Nanobody design against a bacterial ABM domain-containing protein

Target, an ABM domain-containing protein: MNELAAVIPFRAKAGSGEEVARLIASALPHVEDEAGTTTWLVLRSEADPDLIFLVDLFANPESRNAHMSGQAAKLILANVPPLLAESPSIHPATIVARKPASGRGDR

Starting nanobody, numbered sequentially along its chain: QLQLVESGGGLVQAGGSLRLSCTASGSVLAIGWFRQGPGKEREFVAYIFLDDGSTYYADSVKGRFTISRDNAKNTLYLQMNSLKSEDTAVYYCAASKPEQIFHIVWGKGTRVTVSS

Structure prediction before any mutation:
């Protein structure tokens, strides 16, 4: 059993990065329902505010496949492409190293 | 190589109906419709995932438009009812490949004009 990942860069049209990030982030409630999606990060590049990264970790390959056809993915597919400068590519990945977050204190 | 061919566009009076078709020449994971009205950005209309048949619609078309597949597969329909002038646009068939869900392949588009 191995955790694995996907990294998806989204290149927004000039000036649309904030809206792209907001639309992707709006899928979070659907991701909360996905037990096998163990980490889900919507990141905005500090150097280029129109470049957004989605970084996801999954418990197993089946969980990654389910995520890619789940409600979060459907919402993103429906709303985000018109705001993109180019079609994004999905980069499936294995995890070489990870420092687990602390599970103590406030969330 | 995935190719999409649309048909069925035309001129229709407000309140009328029109049915668009799209034929795909390859494997798709999800397929649907986007549209671009005069002076506007391309916007989502409807999508269907071919794995489970689930559908998703833009709020502006819910209850008026229906996306469906032919049992023969690789042919997608958009039934458009209760058409409004706001629906005037070029309608694009759009699809994602199984290996790259967010990589969108676009058709050439078919024009729908709704006159009052």
């Amino acid at each position: 059993m191995n955790e694995l990942a996907a990294v998806i860069p989204f290149r927004a049209k000039a000036g649309s990065g904030e809206e792209v990030a907001r639309l992707i982030a709006s899928a979070l409630p659907h991701v909360e329902d996905e037990a096998g999606t163990t980490t889900w990060l919507v990141l905005r590049s500090e150097a280029d505010p129109d470049l957004i990264f989605l970084v996801d970790l999954f418990a197993n390959p089946e969980s990654r496949n389910a995520h890619m056809s789940g409600q979060a993915a459907k919402l993103i597919l429906a709303n985000v492409p018109p705001l993109l400068a180019e079609s994004p590519s999905i980069h499936p990945a294995t995890i070489v190293a990870r420092k687990p977050a602390s599970g103590r204190g406030d969330r | 190589q995935l190719q999409l061919v649309e048909s069925g566009g035309g001129l229709v009076q407000a309140g009328g109906s029109l049915r668009l078709s799209c034929t795909a020449s390859g494997s798709v994971l999800a397929i649907g419709w986007f549209r671009q009205g005069p002076g506007k950005e391309r916007e989502f209309v409807a999508y269907i995932f071919l794995d489970d048949g689930s559908t998703y619609y833009a709020d502006s078309v819910k209850g008026r438009f229906t996306i469906s597949r032919d049992n023969a597969k690789n042919t997608l329909y958009l039934q458009m009812n209760s058409l409004k002038s706001e629906d005037t646009a070029v309608y694009y068939c759009a699809a994602s490949k199984p290996e790259q869900i967010f990589h969108i392949v676009w058709g050439k588009g078919t024009r729908v004009t709704v006159s009052s």

Nothing was measured experimentally; all structures and binding effects are computed predictions.

The first design changed binder Phe49 to Tyr, Phe102 to Val and His103 to Gln. On the target, Phe49 had touched Lys74 and Leu77, His103 had touched Ser87, and Phe102 had sat in a pocket of Phe10, Ile76, Leu77, Pro88 and Ile90. Computed against the starting reference, the outcome was negative for binding. No reliable pose emerged; valine may have underfilled the pocket, but that change was not isolated.

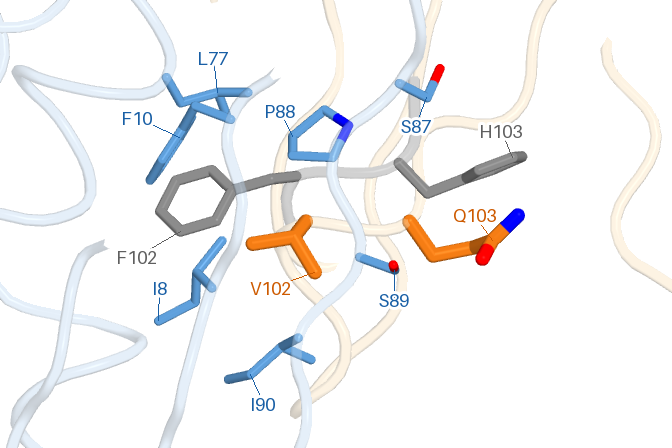
Phe102 to Val and His103 to Gln near target Phe10, Ser87 and Ile90, with old side chains gray, new ones orange and target residues blue. Dashes in these pictures mark polar contacts in a single prediction; the text goes by what most predictions agree on, which may be fewer bonds.

Tyr47 to Ala, His103 to Phe and Ile104 to Glu came next. Tyr47 had contacted target Leu77, and His103 target Ser87; Ile104 had covered target Leu77 and Pro81, its backbone hydrogen-bonded to Ser87. In this variant, the predicted interaction was weakened. The binder could not be placed confidently, perhaps partly because glutamate brought charge to a nonpolar patch.

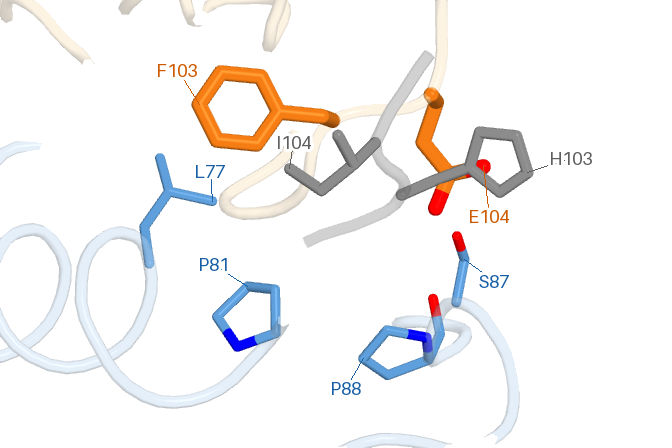
Ile104 to Glu and His103 to Phe near target Leu77, Pro81 and Ser87.

A design with Ala30 to Val, Tyr47 to Phe and Phe102 to Tyr was built from the unchanged reference. Ala30 had grazed target Leu77, Tyr47 had rested against it, and Phe102 had occupied the pocket. This was the stronger predicted binder and became the reference. Val30 and Phe47 both met target Leu77, Tyr102 exchanged that contact for target Ala73, and binder Asp51 gained a hydrogen bond to target Ser69. Valine's extra nonpolar bulk may have contributed.

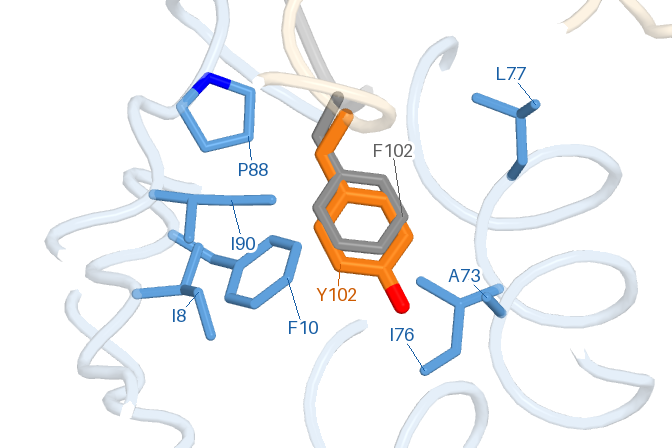
Phe102 to Tyr among target Phe10, Ala73, Ile76 and Ile90.

Binder Gln100 lay against target Ser89 and Ile90, hydrogen-bonding to the latter's backbone. With Gln100 to Thr, the modelled interaction was undermined. Threonine only brushed Ile90 and was probably too short to make the bond.

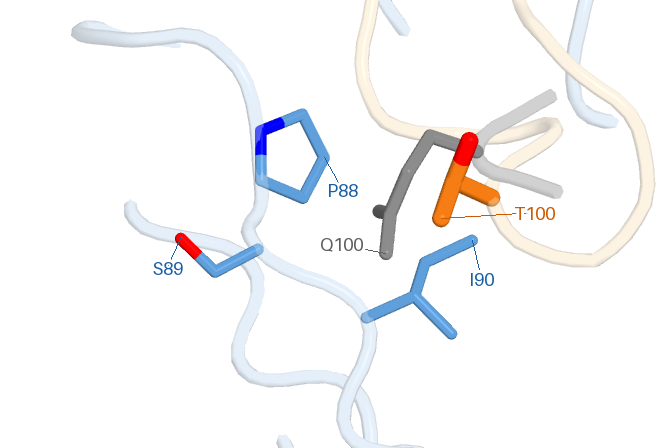
Gln100 to Thr beside target Ser89 and Ile90.

Phe49 to Leu replaced a ring that touched target Lys74 and Leu77. Much weaker binding was computed for this change. No dependable pose was found, but a broad aromatic face probably suits the hydrocarbon parts of those side chains better than leucine does.

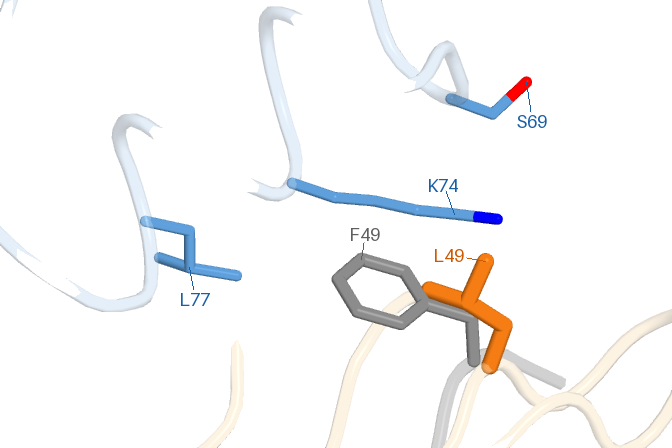
Phe49 to Leu, overlaid on the earlier pose, near target Lys74 and Leu77.

Ile104 to Leu reshaped a side chain resting on target Leu77 and Pro81. Computed against the reference, the change was positive for binding and was kept. Leucine retained both contacts and restored the backbone hydrogen bond to target Ser87, which the reference had lost, while binder His103 bonded to the backbone of target Pro88. Moving the branch point away from the backbone may have let the loop settle.

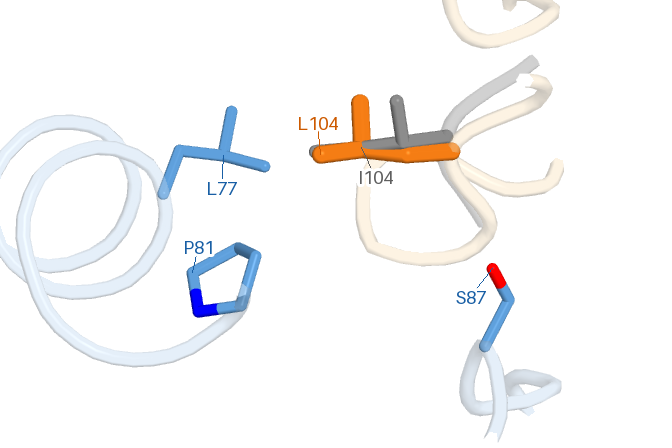
Ile104 to Leu beside target Leu77, Pro81 and Ser87.

Gln100 to Arg replaced the amide that contacted target Ser89 and bonded to the Ile90 backbone. In this variant, the predicted interaction was greatly weakened. Arginine scarcely reached either residue, and binder His103 lost its bond to target Pro88. Together with the threonine result, this suggested a need for glutamine's particular length and hydrogen bonding.

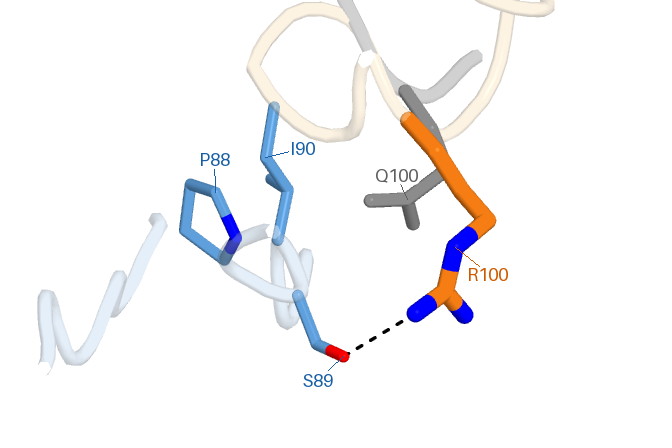
Gln100 to Arg beside target Pro88, Ser89 and Ile90.

The next design combined Ile31 to Met, Phe49 to Trp and Ile101 to Val. In the reference, Ile31 had no stable target contact, Phe49 touched target Lys74, and Ile101 touched target Met68 and Leu77. It was the stronger predicted binder and became the reference. Trp49 spanned target Ser69, Lys74 and Leu77, Val101 kept only Met68, and Met31 remained uninvolved. The larger ring plausibly helped, though it was not tested alone.

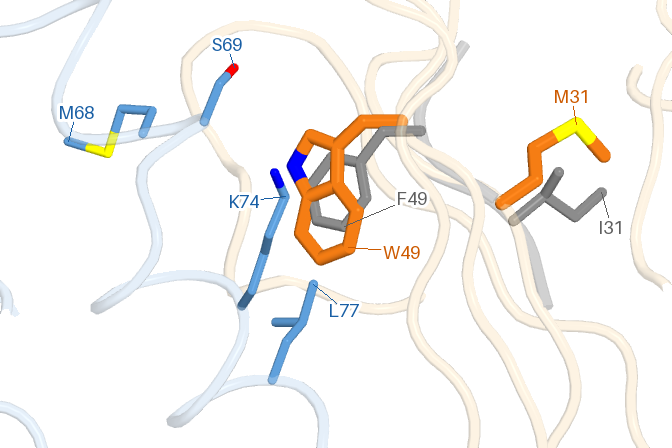
Phe49 to Trp and Ile31 to Met, with target Ser69, Lys74 and Leu77.

Binder Asp51 hydrogen-bonded to target Ser69. Owing to Asp51 to Asn, the modelled interaction was reinforced, and the change was carried forward. The bond persisted, binder Trp49 reached target Ala73, and binder Asp52 formed a salt bridge with target Lys74, although binder Tyr102 and His103 shed some contacts. Removing a neighboring negative charge may have freed Asp52 to pair with the lysine.

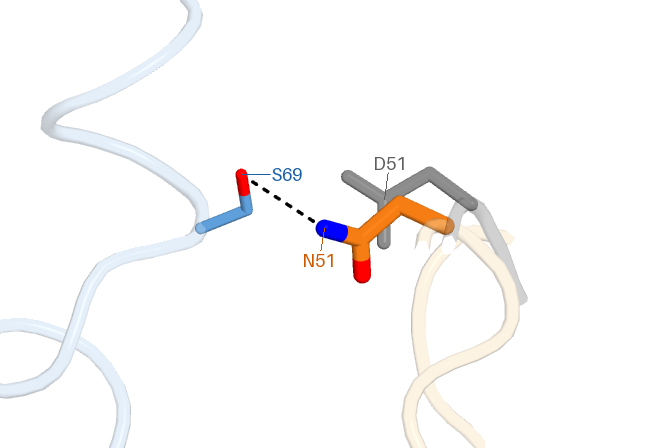
Asp51 to Asn beside target Ser69.

Phe47 to Tyr returned a hydroxyl to the ring lying on target Leu77. Essentially unaltered binding was computed, and the reference stood. Tyr47 left Leu77 for target Lys74 and Ala78 and hydrogen-bonded to the Lys74 backbone, apparently an even trade.

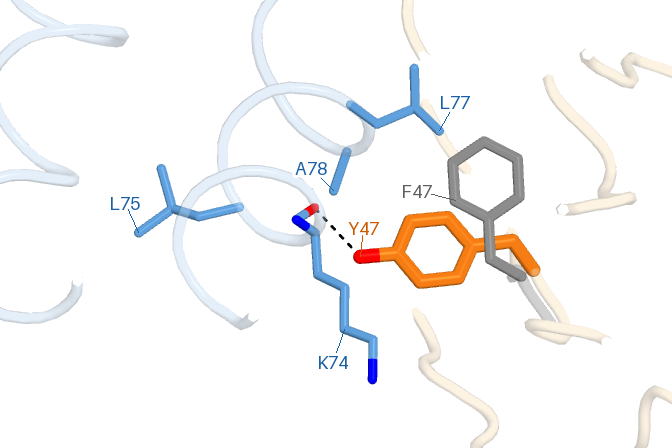
Phe47 to Tyr near target Lys74, Leu77 and Ala78.

Val28 to Thr, Pro98 to Tyr and Val101 to Pro followed. Of the old residues, only Val101 had a steady partner, target Met68. Against the reference, the computed outcome was strongly negative for binding. Pro101 touched target Met68 and Ile90, but the salt bridge vanished, as did contacts from binder Phe34 to target Pro81 and binder Trp49 to target Ala73. Relocating a rigid proline may have distorted the loop.

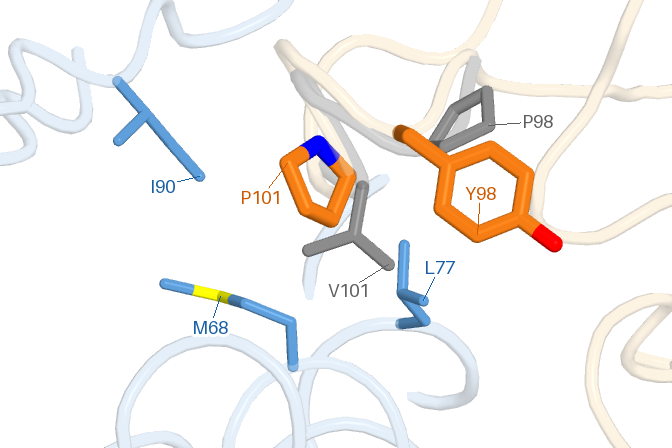
Val101 to Pro and Pro98 to Tyr, with target Met68 and Ile90.

Another design carried Leu29 to Trp, Glu99 to Arg and Leu104 to Val. Leu29 had skimmed target Met68 and Ser69, Glu99 had skimmed target Ile90, and Leu104 had engaged target Leu77, Pro81 and Ser87. Here the predicted interaction was weakened. Trp29 and Arg99 stayed marginal, while Val104 lost Leu77, probably for lack of reach. The salt bridge and binder Asn51's hydrogen bond also disappeared.

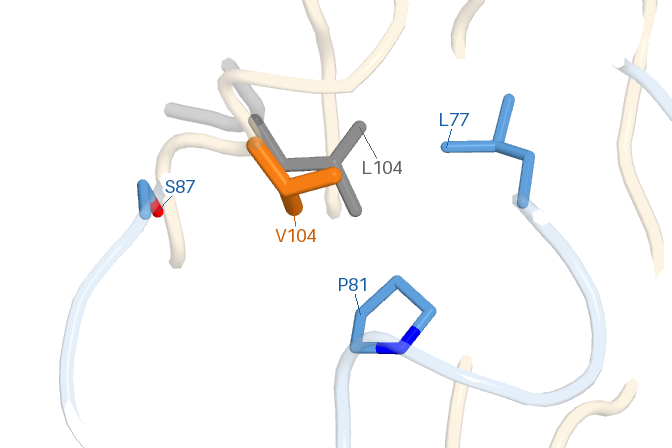
Leu104 to Val beside target Leu77, Pro81 and Ser87.

Leu29 to Tyr, Phe47 to Met and Tyr102 to Pro were tried on the same reference, where Leu29 grazed target Met68 and Ser69, Phe47 touched target Leu77, and Tyr102 filled the pocket. This was the weaker predicted binder. Tyr29 settled against Met68 and Met47 kept Leu77, but Pro102 reached only target Ile8, Phe10 and Pro88, and the salt bridge broke. Losing the pocket's aromatic ring was a likely cost.

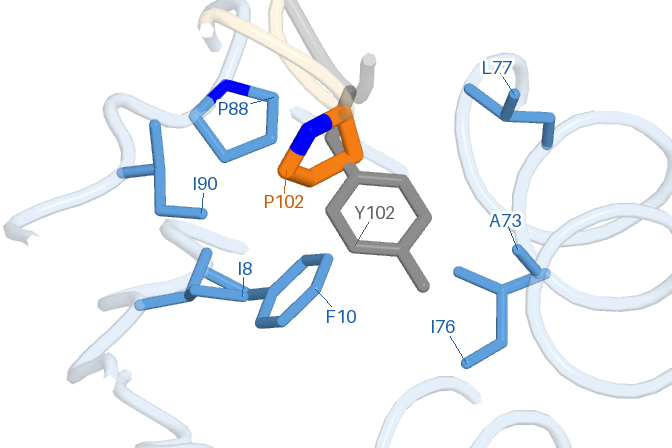
Tyr102 to Pro among target Ile8, Phe10, Ile76 and Pro88.

Next came Leu29 to Phe, Trp49 to Phe and Tyr102 to Phe. Leu29 had been peripheral, Trp49 had covered target Ser69, Ala73, Lys74 and Leu77, and Tyr102 had held the pocket. These changes undermined the modelled interaction. Phe29 met target Ser69, Phe49 kept only Lys74 and Leu77, and Phe102 traded target Phe10 for Leu77. Reduced helix coverage by the smaller ring at 49 may have mattered.

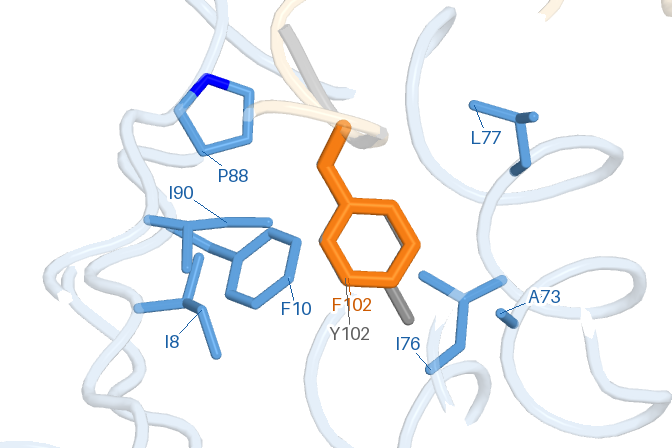
Tyr102 to Phe among target Phe10, Ala73, Leu77 and Ile90.

Phe47 to Tyr was then combined with Thr55 to Ile and Glu99 to Gly. Phe47 had touched target Leu77, Thr55 had no lasting target contact, and Glu99 had brushed target Ile90. Tighter binding was computed, and this became the reference. Tyr47 bonded to the target Lys74 backbone and reached Ala78, this time keeping Leu77. Binder Tyr56 hydrogen-bonded to target Gln71, and binder His103 paired backbones with target Pro88. Since Tyr47 alone had been neutral, Ile55 or Gly99 probably helped indirectly, despite making little or no contact.

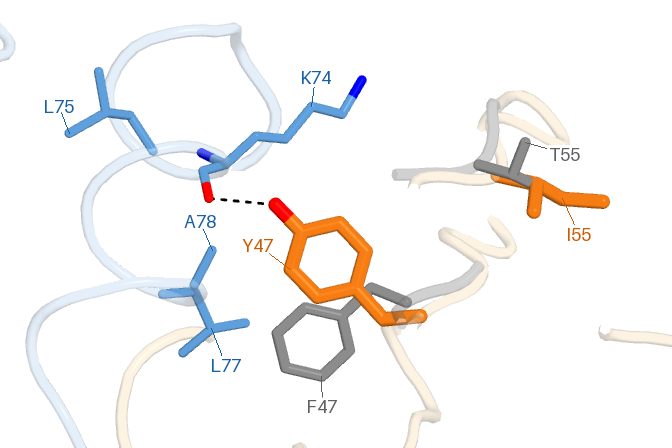
Phe47 to Tyr and Thr55 to Ile, with target Lys74, Leu77 and Ala78.

Val101 to Ile, Tyr102 to Phe and Leu104 to Ile restored starting residues. Val101 had touched target Met68, Tyr102 the pocket, and Leu104 target Leu77, Pro81 and Ser87. Computed against the reference, the outcome was strongly negative for binding. Those contacts survived and Phe102 added target Ile8 and Leu77, but binder His103 lost its packing against target Pro88 and its bond to Ser89. The contacts did not readily explain so large a drop.

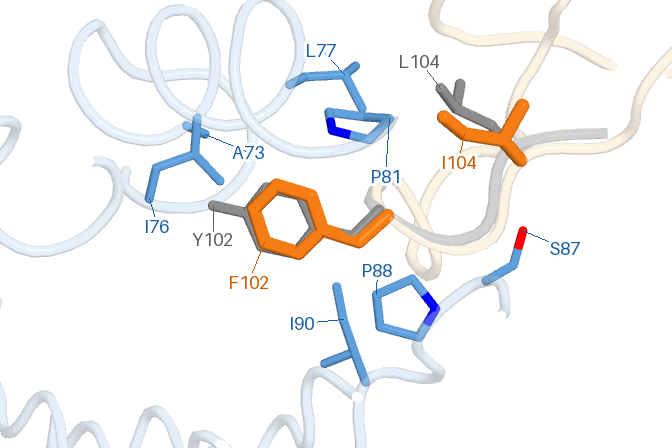
Tyr102 to Phe and Leu104 to Ile near target Leu77, Pro81 and Pro88.

The best design was the reference that had gained Tyr47, Ile55 and Gly99, and it was predicted to bind far better than the start. It also carried Val30, Met31, Trp49, Asn51, Val101, Tyr102 and Leu104.

Final sequence: QLQLVESGGGLVQAGGSLRLSCTASGSVLVMGWFRQGPGKEREFVAYIWLNDGSIYYADSVKGRFTISRDNAKNTLYLQMNSLKSEDTAVYYCAASKPGQVYHLVWGKGTRVTVSS

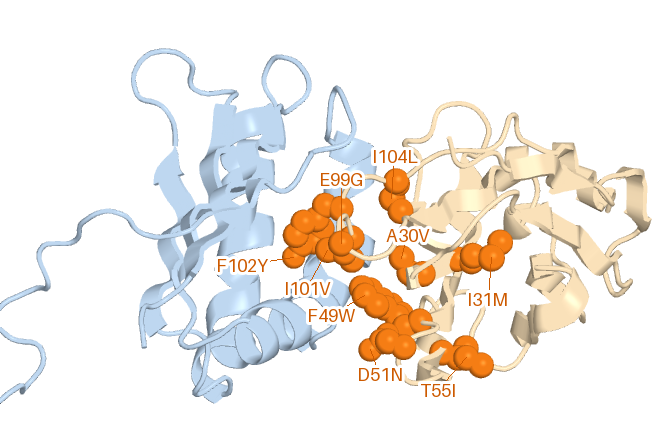
The final complex, with the target pale blue, the binder pale orange and side chains that differ from the start as orange spheres.

Along the target's helical face around Lys74 and Leu77, the predictions favored a binder with broad aromatics at 47 and 49 and a small hydrophobe at 30. Neutral Asn51 suited target Ser69, beside an Asp52 paired with target Lys74. In the binder's long loop, they favored Gln100 for the target Ile90 backbone, Val101 against target Met68, an aromatic at 102 in the pocket, His103 along target Ser87 to Ser89, and Leu104 across target Leu77 and Pro81. Single changes supported the preferences at 51, 100 and 104 and an aromatic at 49; the rest, including tyrosine at 102, came from combined changes or modelled contacts. The predictions disfavored leucine at 49 and threonine or arginine at 100 and, less certainly, proline at 101, a nonaromatic residue at 102, and a charged or shorter side chain at 104.